# Tuning a helical minibinder against calmodulin-like protein 5

The starting design is an 88-residue minibinder that lays two helices against its target, calmodulin-like protein 5. Nothing here has been tested in an assay: the structures and the effects on binding are all computed predictions.

Target sequence: MAEQLSEEQVAEFKMAFDSVDKNRDGVVNMEELGAVMRALDQAPSEAMLKEFISQMDTDGDSAINFQEFLVAMAKMKALGGKGHLREAFRAFDLDGNGRISVDELKQATAKLGVTLSLEELDVMIREADVDQDGQVDYEEFLHILAQK

Starting binder: PSPERREEIRELRRMQIRLMKLVLETLVYVYLMQRAIDSYAAMAERNGEDREILENLVRNFRFDKRRKIRIIHMHFRRYRELERRIRQ

Backbone model:
């Protein structure tokens, strides 16, 4: 399931990008980006496209390369659909019991190279809205991520 | 406790929740971005594509991850400073 979404999505992104990059210079402008996003069934607004370009355009010509596009799409996926959050939660829930323990969070942070001390993890967990066993279920995970 | 002490405790709790959110968002981002990079690498190898794009993706991901980790640690330092003041 997870390999289907990630690998198929990247291939789909590349195909959509290449289909729009007709001069094959490796970049697309703002109008072309809209076409890429529509080919990926994203239905972007003009405001979304401007925000997308403003975050990625480092040389001021309103063009992005595939690397910048892939990074932006990954960020949108990480913050967007509940399905991807569910997959991430399952990846952290090592024993599959529907909850993430402090030990599992410690292992996930270490495995992903997010270097946090045990004290930092403890501080973080202690005041989160978890039940008394120090574990985070999926609804609490979503609630925490939805906060401003 | 005094009204000032109560407000400081509420601020500690707000900082704690923000820290938890930042860490979880970072973990989700790193997990999904690593999968996207791995999937691109597999596709690029099958199609014989240039390694330059992959190398740039990995470099940028590494720098972005380090930046996010620095921000998390900065918030932990601020949390510890306030906690220390309240406990004294």
């Amino acid at each position: 399931m997870a390999e289907q979404l990630s690998e198929e999505q990247v291939a789909e992104f590349k195909m959509a990008f290449d289909s729009v990059d007709k001069n094959r210079d490796g970049v697309v402008n703002m109008e072309e980006l809209g076409a890429v996003m529509r080919a990926l069934d994203q239905a972007p607004s003009e405001a979304m496209l401007k925000e997308f370009i403003s975050q990625m355009d480092t040389d001021g010509d309103s063009a992005i390369n595939f690397q910048e596009f892939l990074v932006a799409m990954a960020k949108m996926k990480a913050l967007g659909g509940k399905g991807h959050l569910r997959e991430a939660f399952r990846a952290f829930d090592l024993d599959g019991n529907g909850r993430i323990s402090v030990d599992e969070l410690k292992q996930a942070t270490a495995k992903l190279g997010v270097t946090l001390s045990l004290e930092e993890l403890d501080v973080m967990i202690r005041e989160a809205d978890v039940d008394q066993d120090g574990q985070v279920d999926y609804e609490e995970f979503l609630h925490i991520l939805a906060q401003k | 406790p005094s009204p000032e002490r109560r407000e400081e405790i509420r601020e500690l709790r707000r900082m704690q929740i923000r820290l938890m959110k930042l860490v979880l968002e970072t973990l989700v981002y790193v997990y999904l971005m690593q999968r996207a990079i791995d999937s691109y690498a597999a596709m690029a190898e099958r199609n014989g594509e240039d390694r330059e794009i992959l190398e740039n993706l990995v470099r940028n991901f590494r720098f972005d991850k380090r930046r996010k980790i620095r921000i998390i640690h900065m918030h932990f330092r601020r949390y510890r400073e306030l906690e220390r003041r309240i406990r004294q």

Helix 1 supplies most of the hydrophobic contact. Its Met20, Val23, Leu24 and Leu27 rest against target residues that include Phe92, Met124, Phe141 and Ile144, while its Arg35 and Arg46 form salt bridges with target Glu87 and Glu7. Helix 2 runs past the target loop containing Val114 and Thr115 and continues toward target Glu120 and Val123.

Each round makes one mutation in the baseline, the best design so far, and compares the variant with it. Mutations always refer to the binder.

## Around the central hydrophobic contacts

Round 1 makes K65I in helix 2, where binder Lys65 forms a hydrogen bond with the backbone of target Leu112. Modelled in complex with the target, the variant is seemingly a weaker binder, and it is set aside. No reliable pose emerges, so its contacts cannot be read. An isoleucine side chain cannot donate a hydrogen bond, which is a plausible cause.

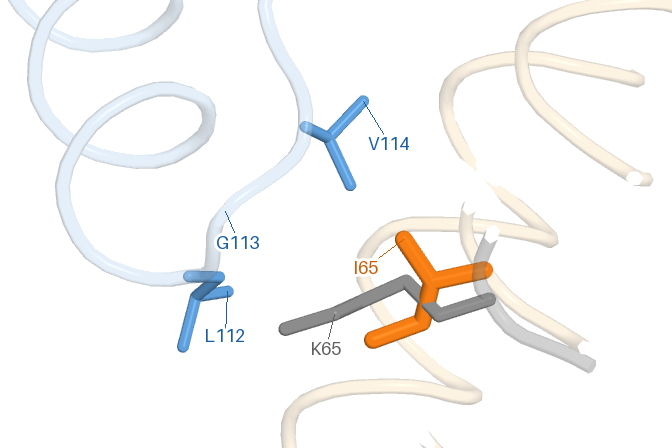
K65I near target Leu112, Gly113 and Val114, with the old side chain in gray, the new one in orange and target residues in blue. Dashes in these pictures mark polar contacts in a single prediction; the description keeps to bonds found in a majority of the models.

Round 2 tries R35K, replacing the helix 1 arginine that pairs with target Glu87. The mutation appears inconsequential for predicted binding, and the baseline stays. The lysine gives up the salt bridge and only grazes target Gln4 and Leu5, suggesting that this charge pair contributes little.

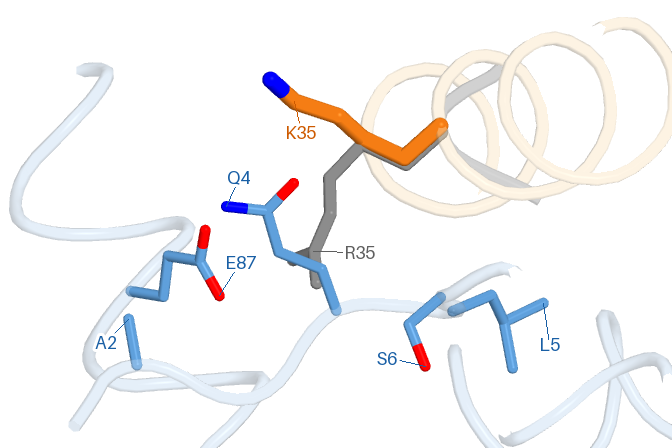
R35K with target Gln4, Leu5 and Glu87.

Round 3 introduces L27F in helix 1, where binder Leu27 nestles against target Phe92, Thr109 and Val114. There is reason to expect that L27F makes binding weaker, so leucine is retained. The variant cannot be placed on the target with confidence. Both side chains are hydrophobic, so the likely problem is shape: a broad, rigid ring may not fit the space that leucine fills.

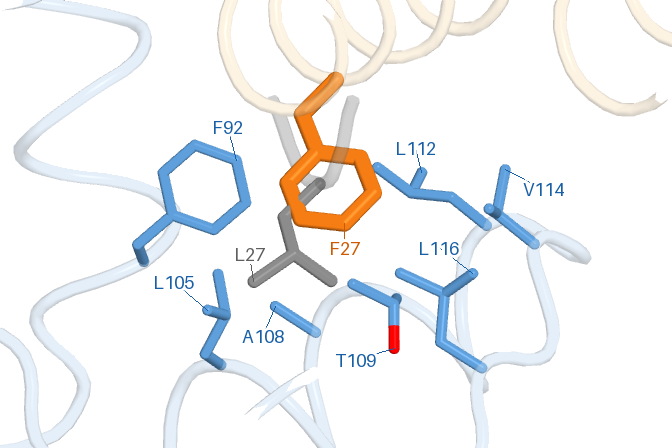
L27F among target Phe92, Leu105, Thr109, Leu112 and Val114.

Round 4 makes K65M, again replacing the lysine bonded to the backbone of target Leu112. In the modelled complex this variant seems a weaker binder and is dropped. Its pose is also uncertain. Methionine has much of lysine's length and flexibility, so the two substitutions together suggest that the charged, hydrogen-bonding tip is what matters.

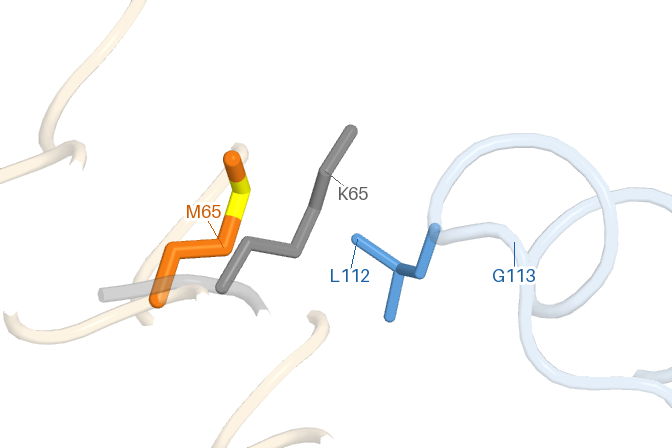
K65M beside target Leu112 and Gly113.

## Near the target's C-terminal tail and along helix 2

Round 5 tests K21R in helix 1. Binder Lys21 lies against target Leu145 and Gln147 and forms a hydrogen bond with the latter's backbone. K21R appears to leave predicted binding unchanged and is not adopted.

The arginine touches target Leu145 and Lys148 without that hydrogen bond. Elsewhere, binder Arg13 gains a salt bridge with target Glu127 and binder Met20 reaches target Phe141, while binder Leu24 leaves target Ile144. These gains and losses may cancel.

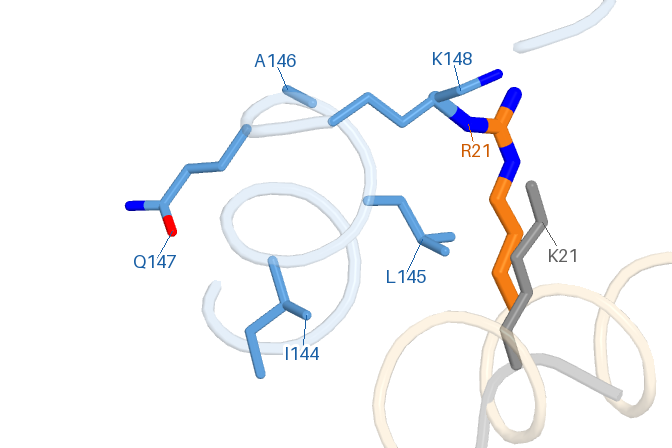
K21R with target Leu145, Gln147 and Lys148.

Round 6 makes I17R in helix 1, where binder Ile17 only brushes target Gln147. There is reason to expect that I17R makes binding far stronger, and the variant becomes the baseline.

The arginine itself makes just a glancing contact with target Glu127, but the binder shifts its pose. Binder Met20 trades target Ala128 and Ile144 for Val123 and Glu127, binder Leu24 gains target Phe89, and binder Gln16 leaves target Glu127. A positive charge may suit this acidic neighbourhood better than a largely unused hydrophobic group. No salt bridge is modelled for the arginine, however, and its direct contact does not explain so large a gain.

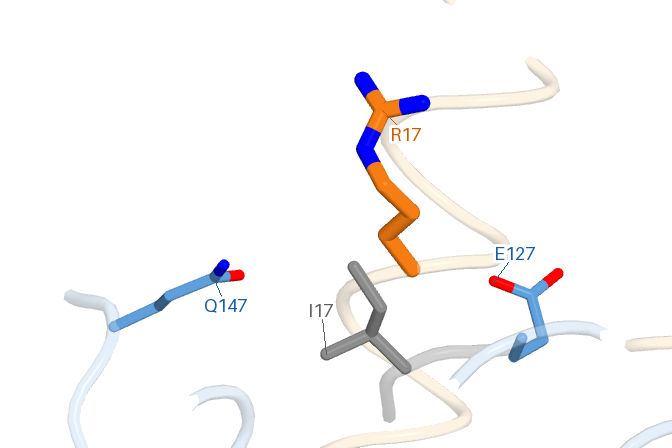
I17R with target Glu127 and Gln147.

Round 7 adds E52I to the I17R baseline. Binder Glu52, in helix 2, has no consistent contact with the target. The modelled variant is seemingly no different as a binder, so glutamate stays. Isoleucine finds no partner either, which probably explains the result. A salt bridge from binder Asp50 to target Lys14 and a contact from binder Leu57 to target Leu70 disappear at no evident cost.

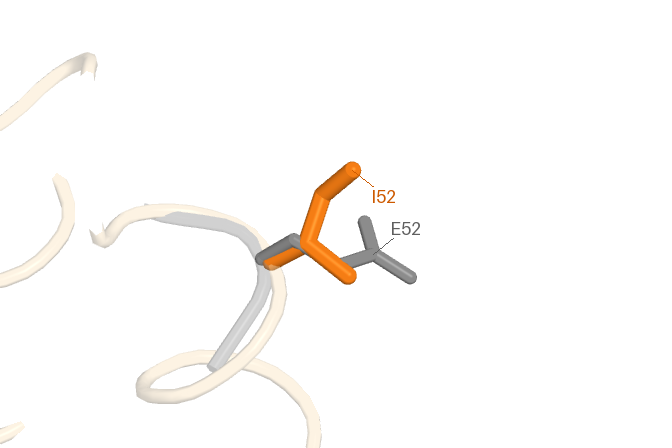
E52I, with no target residue close enough to be drawn.

Round 8 tries K21Y. In this baseline, binder Lys21 touches target Leu145 and still bonds to the backbone of target Gln147. The mutation appears inconsequential for computed binding and is left out. The tyrosine leans on target Ile144, and binder Asn60 gains a hydrogen bond with target Lys75. Binder Leu24 and Phe76 lose target Leu145 and Val123, respectively. Position 21 does not seem to need a positive charge.

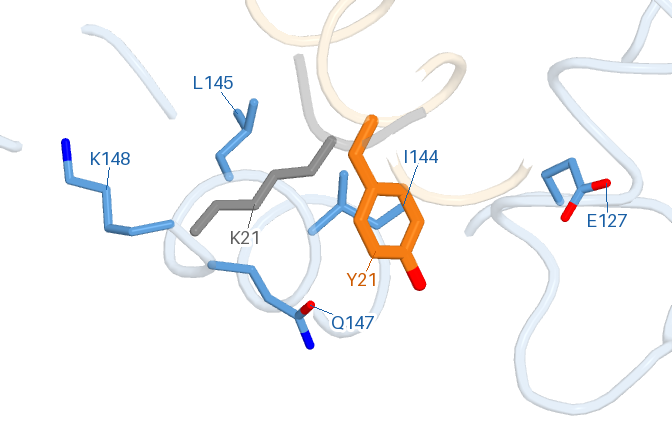
K21Y near target Ile144, Leu145 and Gln147.

Round 9 makes D64N in helix 2, where binder Asp64 forms a salt bridge with target Lys75. There is reason to expect that D64N makes binding far weaker, and aspartate is kept.

The pose shifts, leaving the asparagine in faint contact with target Glu12 and Met15. Binder Tyr29 and Leu32 both lose target Leu79, and binder Leu24 loses target Phe89, although binder Tyr31 gains target Glu87. Asparagine is nearly the same shape as aspartate but carries no charge, so the salt bridge probably helps hold the binder in register.

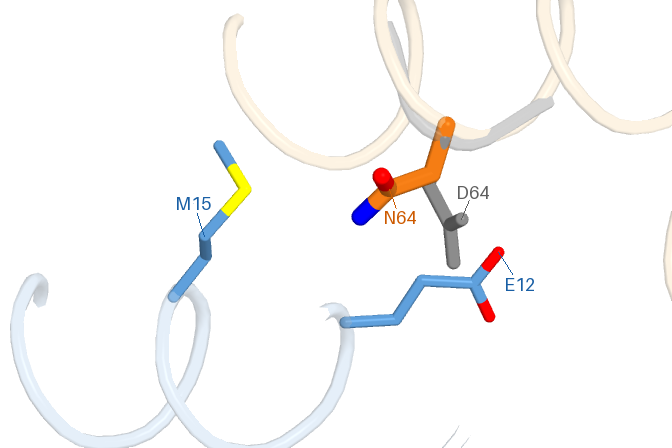
D64N near target Glu12 and Met15, with the old binder laid onto the new pose.

## Along helix 1 and beside the target's Val114 loop

Round 10 tests M20N in helix 1, where binder Met20 sits against target Val123, Met124 and Glu127. Modelled with the target, the variant seems to bind about as well as the baseline, which stands. The asparagine keeps only target Glu127, and binder Leu57 loses target Leu70. Methionine's hydrophobic contacts may be worth less in this pose than they look.

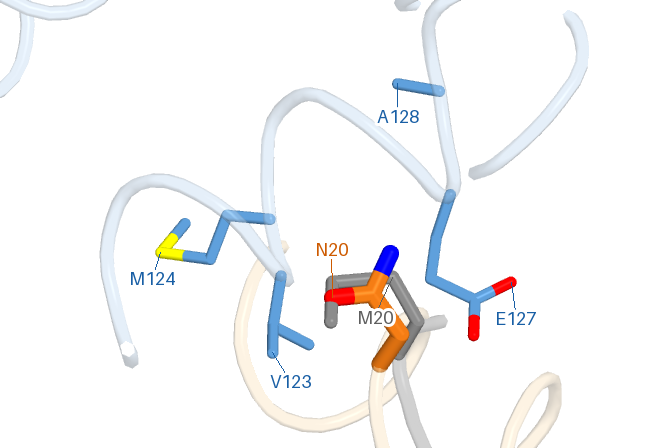
M20N with target Val123, Met124 and Glu127.

Round 11 introduces L32I further along helix 1, where binder Leu32 meets target Leu79 and His84. L32I appears neutral for predicted binding and is not carried forward. Isoleucine holds both contacts and adds target Ala78, so this patch seems to accept either branching pattern in a hydrophobic side chain of this size.

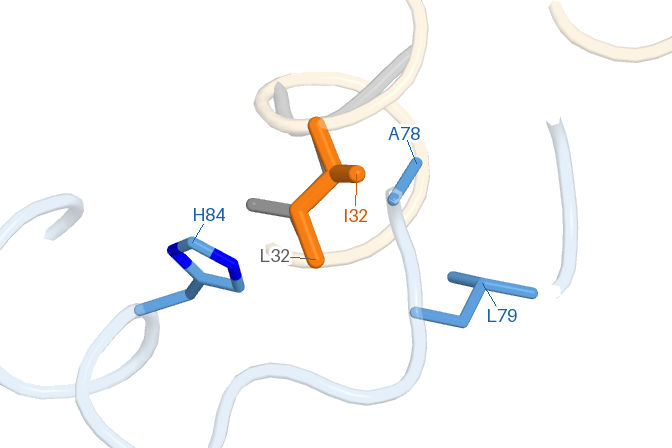
L32I with target Ala78, Leu79 and His84.

Round 12 makes M43Y, replacing a helix 1 methionine that rests on target Ser6 and Glu7. Binding is expected to be neither stronger nor weaker, and the baseline holds. The tyrosine retains only target Glu7, while binder Asp50 and Leu57 lose target Lys14 and Leu70, respectively. This polar stretch probably offers an aromatic ring little extra burial.

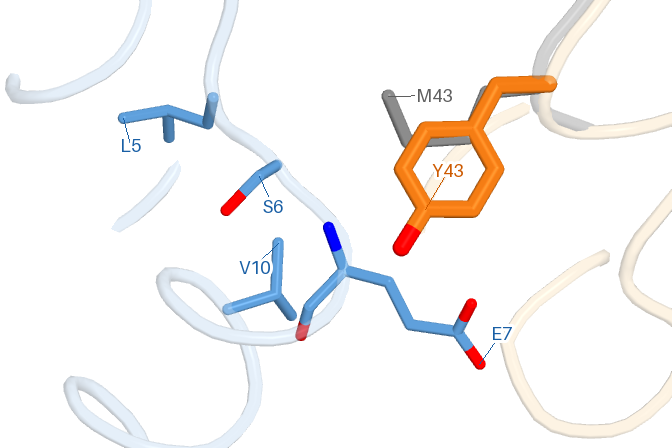
M43Y near target Leu5, Ser6, Glu7 and Val10.

Round 13 tries H73Y in helix 2, where binder His73 now only skims target Thr115, Leu116 and Glu120. The modelled variant is seemingly no different as a binder, so histidine remains.

The tyrosine settles against target Val114 and Leu116 and bonds to the backbone of target Thr115. Meanwhile, binder Lys21, Leu24 and Val28 lose target Leu145, Phe89 and Leu85, respectively. A closer fit on one helix may be offset by a looser fit on the other.

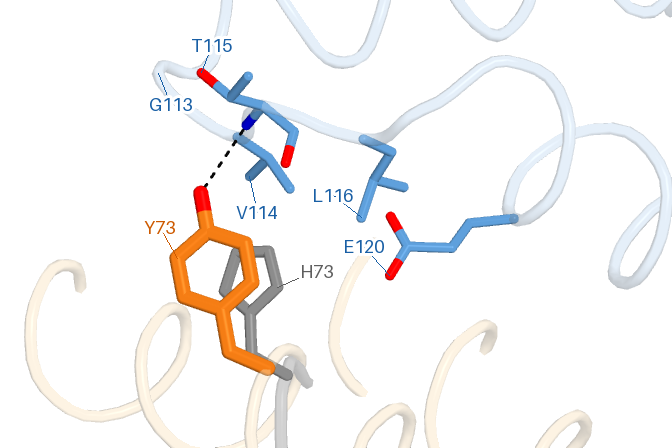
H73Y with target Val114, Thr115, Leu116 and Glu120.

Round 14 makes R17M, replacing the helix 1 arginine that lightly touches target Glu127. The mutation appears strongly detrimental to predicted binding, and arginine stays.

The methionine lies against target Glu127 and Gln147, and the pose shifts. Several contacts revert to their starting arrangement: binder Gln16 regains target Glu127, binder Met20 returns to target Ala128 and Ile144, and binder Leu24 loses target Phe89. With isoleucine and methionine both well behind arginine, charge and its influence on the pose likely matter more here than close packing.

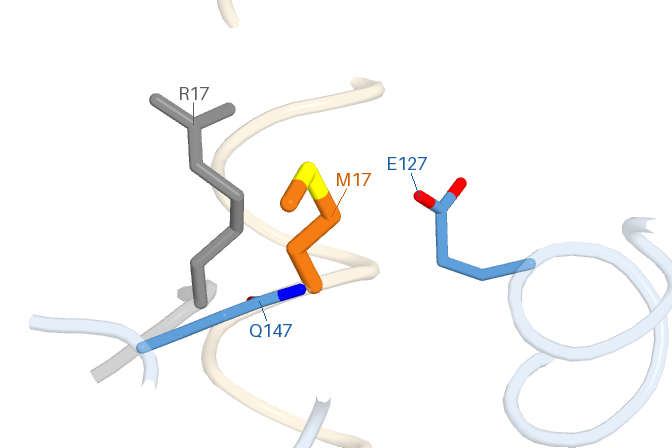
R17M with target Glu127 and Gln147.

Round 15 tests V30M in helix 1, where binder Val30 contacts target Leu112. There is reason to expect that V30M makes binding weaker, so it is discarded.

The methionine reaches both Leu112 and Val114 of the target. Binder Leu24 gains target Met124, and binder Ile53 and Ile72 gain target Gln67 and Val114, respectively. However, binder Leu24 loses target Phe89 and Leu145, and binder Leu32 loses target Leu79. The longer side chain may act as a wedge that disturbs packing along the helix.

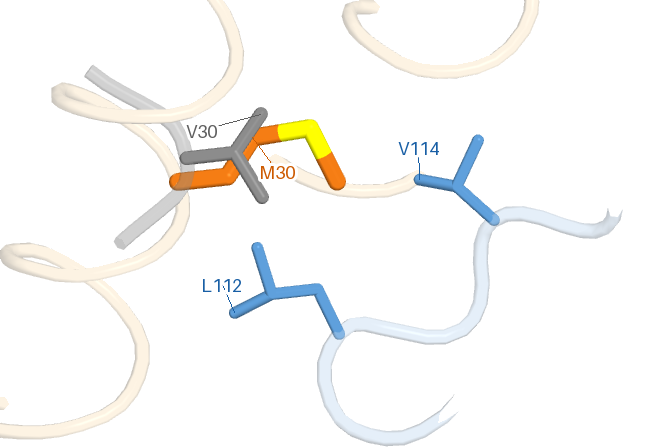
V30M beside target Leu112 and Val114.

## The target's C-terminal helices and the Gln67 patch

Round 16 makes K21S, replacing the lysine that touches target Leu145 and bonds to the backbone of target Gln147. In the modelled complex, the variant seems an equivalent binder and is not adopted. The serine contacts target Ile144 and bonds to the backbones of target Ile144 and Gln147, while binder Leu24 and Val28 lose target Phe89. Since lysine, arginine, tyrosine and serine fare alike, the neighbouring target tail may adapt to quite different side chains.

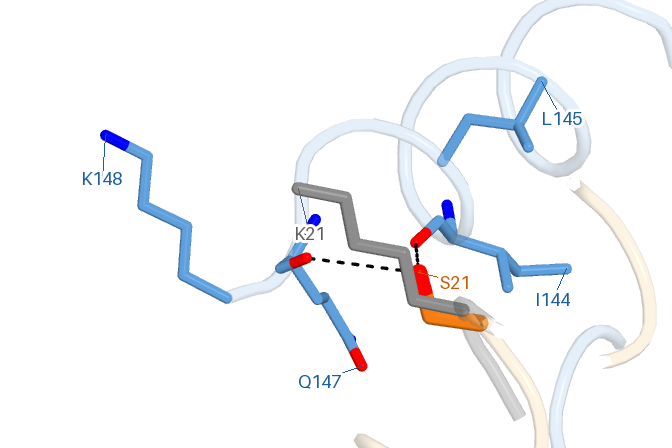
K21S with target Ile144, Leu145 and Gln147.

Round 17 introduces N56Q in helix 2, where binder Asn56 rests against target Gln67. N56Q appears inconsequential for predicted binding, and the baseline is unchanged. Glutamine keeps the same contact, so extending the amide by one carbon probably brings nothing new within reach.

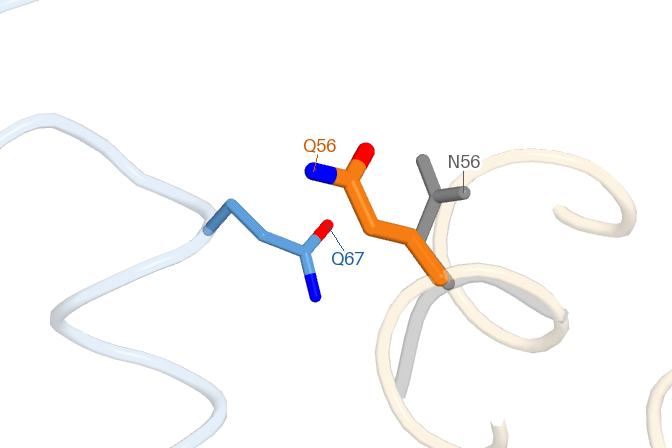
N56Q beside target Gln67.

Round 18 tries L24Y in helix 1, where binder Leu24 sits among target Phe89, Phe141, Ile144 and Leu145. There is reason to expect that L24Y makes binding stronger, and the variant becomes the baseline.

On the target, the tyrosine keeps Phe141, Ile144 and Leu145, gives up Phe89, adds Met124 and Ala128, and forms a hydrogen bond with the backbone of Met124. Binder Tyr31 and Ile72 gain target Phe92 and Val114, respectively, while binder Met20 and Phe76 lose target Val123 and binder Val28 loses target Phe89. The ring probably fills the hydrophobic pocket more fully, with the hydrogen bond offsetting the cost of burying a hydroxyl group.

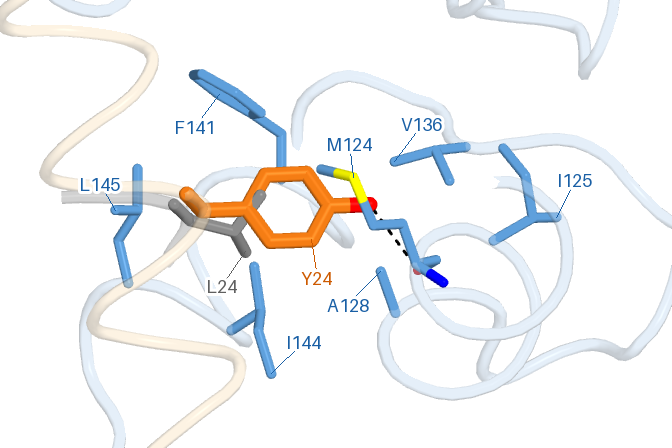
L24Y among target Met124, Ala128, Phe141, Ile144 and Leu145.

## The interface as a whole

The best design overall is I17R/L24Y, which is predicted to bind far better than the starting design and has a confidently modelled interface.

Final binder: PSPERREEIRELRRMQRRLMKLVYETLVYVYLMQRAIDSYAAMAERNGEDREILENLVRNFRFDKRRKIRIIHMHFRRYRELERRIRQ

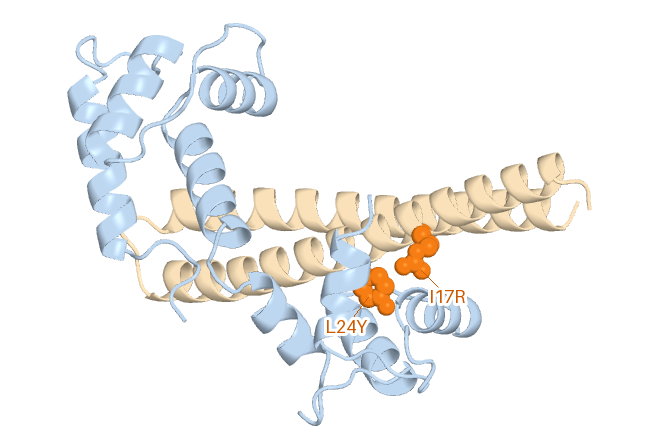
The whole final complex, with the target in pale blue, the binder in pale orange and the I17R/L24Y side chains as orange spheres.

The predictions favor a hydrophobic face on helix 1 whose side chains are sized to their sites. Binder position 24 benefits from tyrosine, which can both fill the pocket by target Phe141 and bond to the target backbone. Binder Leu27, against target Phe92, and binder Val30, against target Leu112, fare better than the larger phenylalanine and methionine tried in their places.

Around that core, the predictions favor three charged binder residues: Arg17 near target Glu127, Asp64 paired with target Lys75, and Lys65 bonded to the backbone of target Leu112. Binder positions 20, 21, 32, 35, 43, 52, 56 and 73 tolerate the substitutions tried, with no clear gain even where new contacts form. The changes to avoid, as modelled, are added bulk at positions 27 and 30 and loss of charge at positions 17, 64 and 65.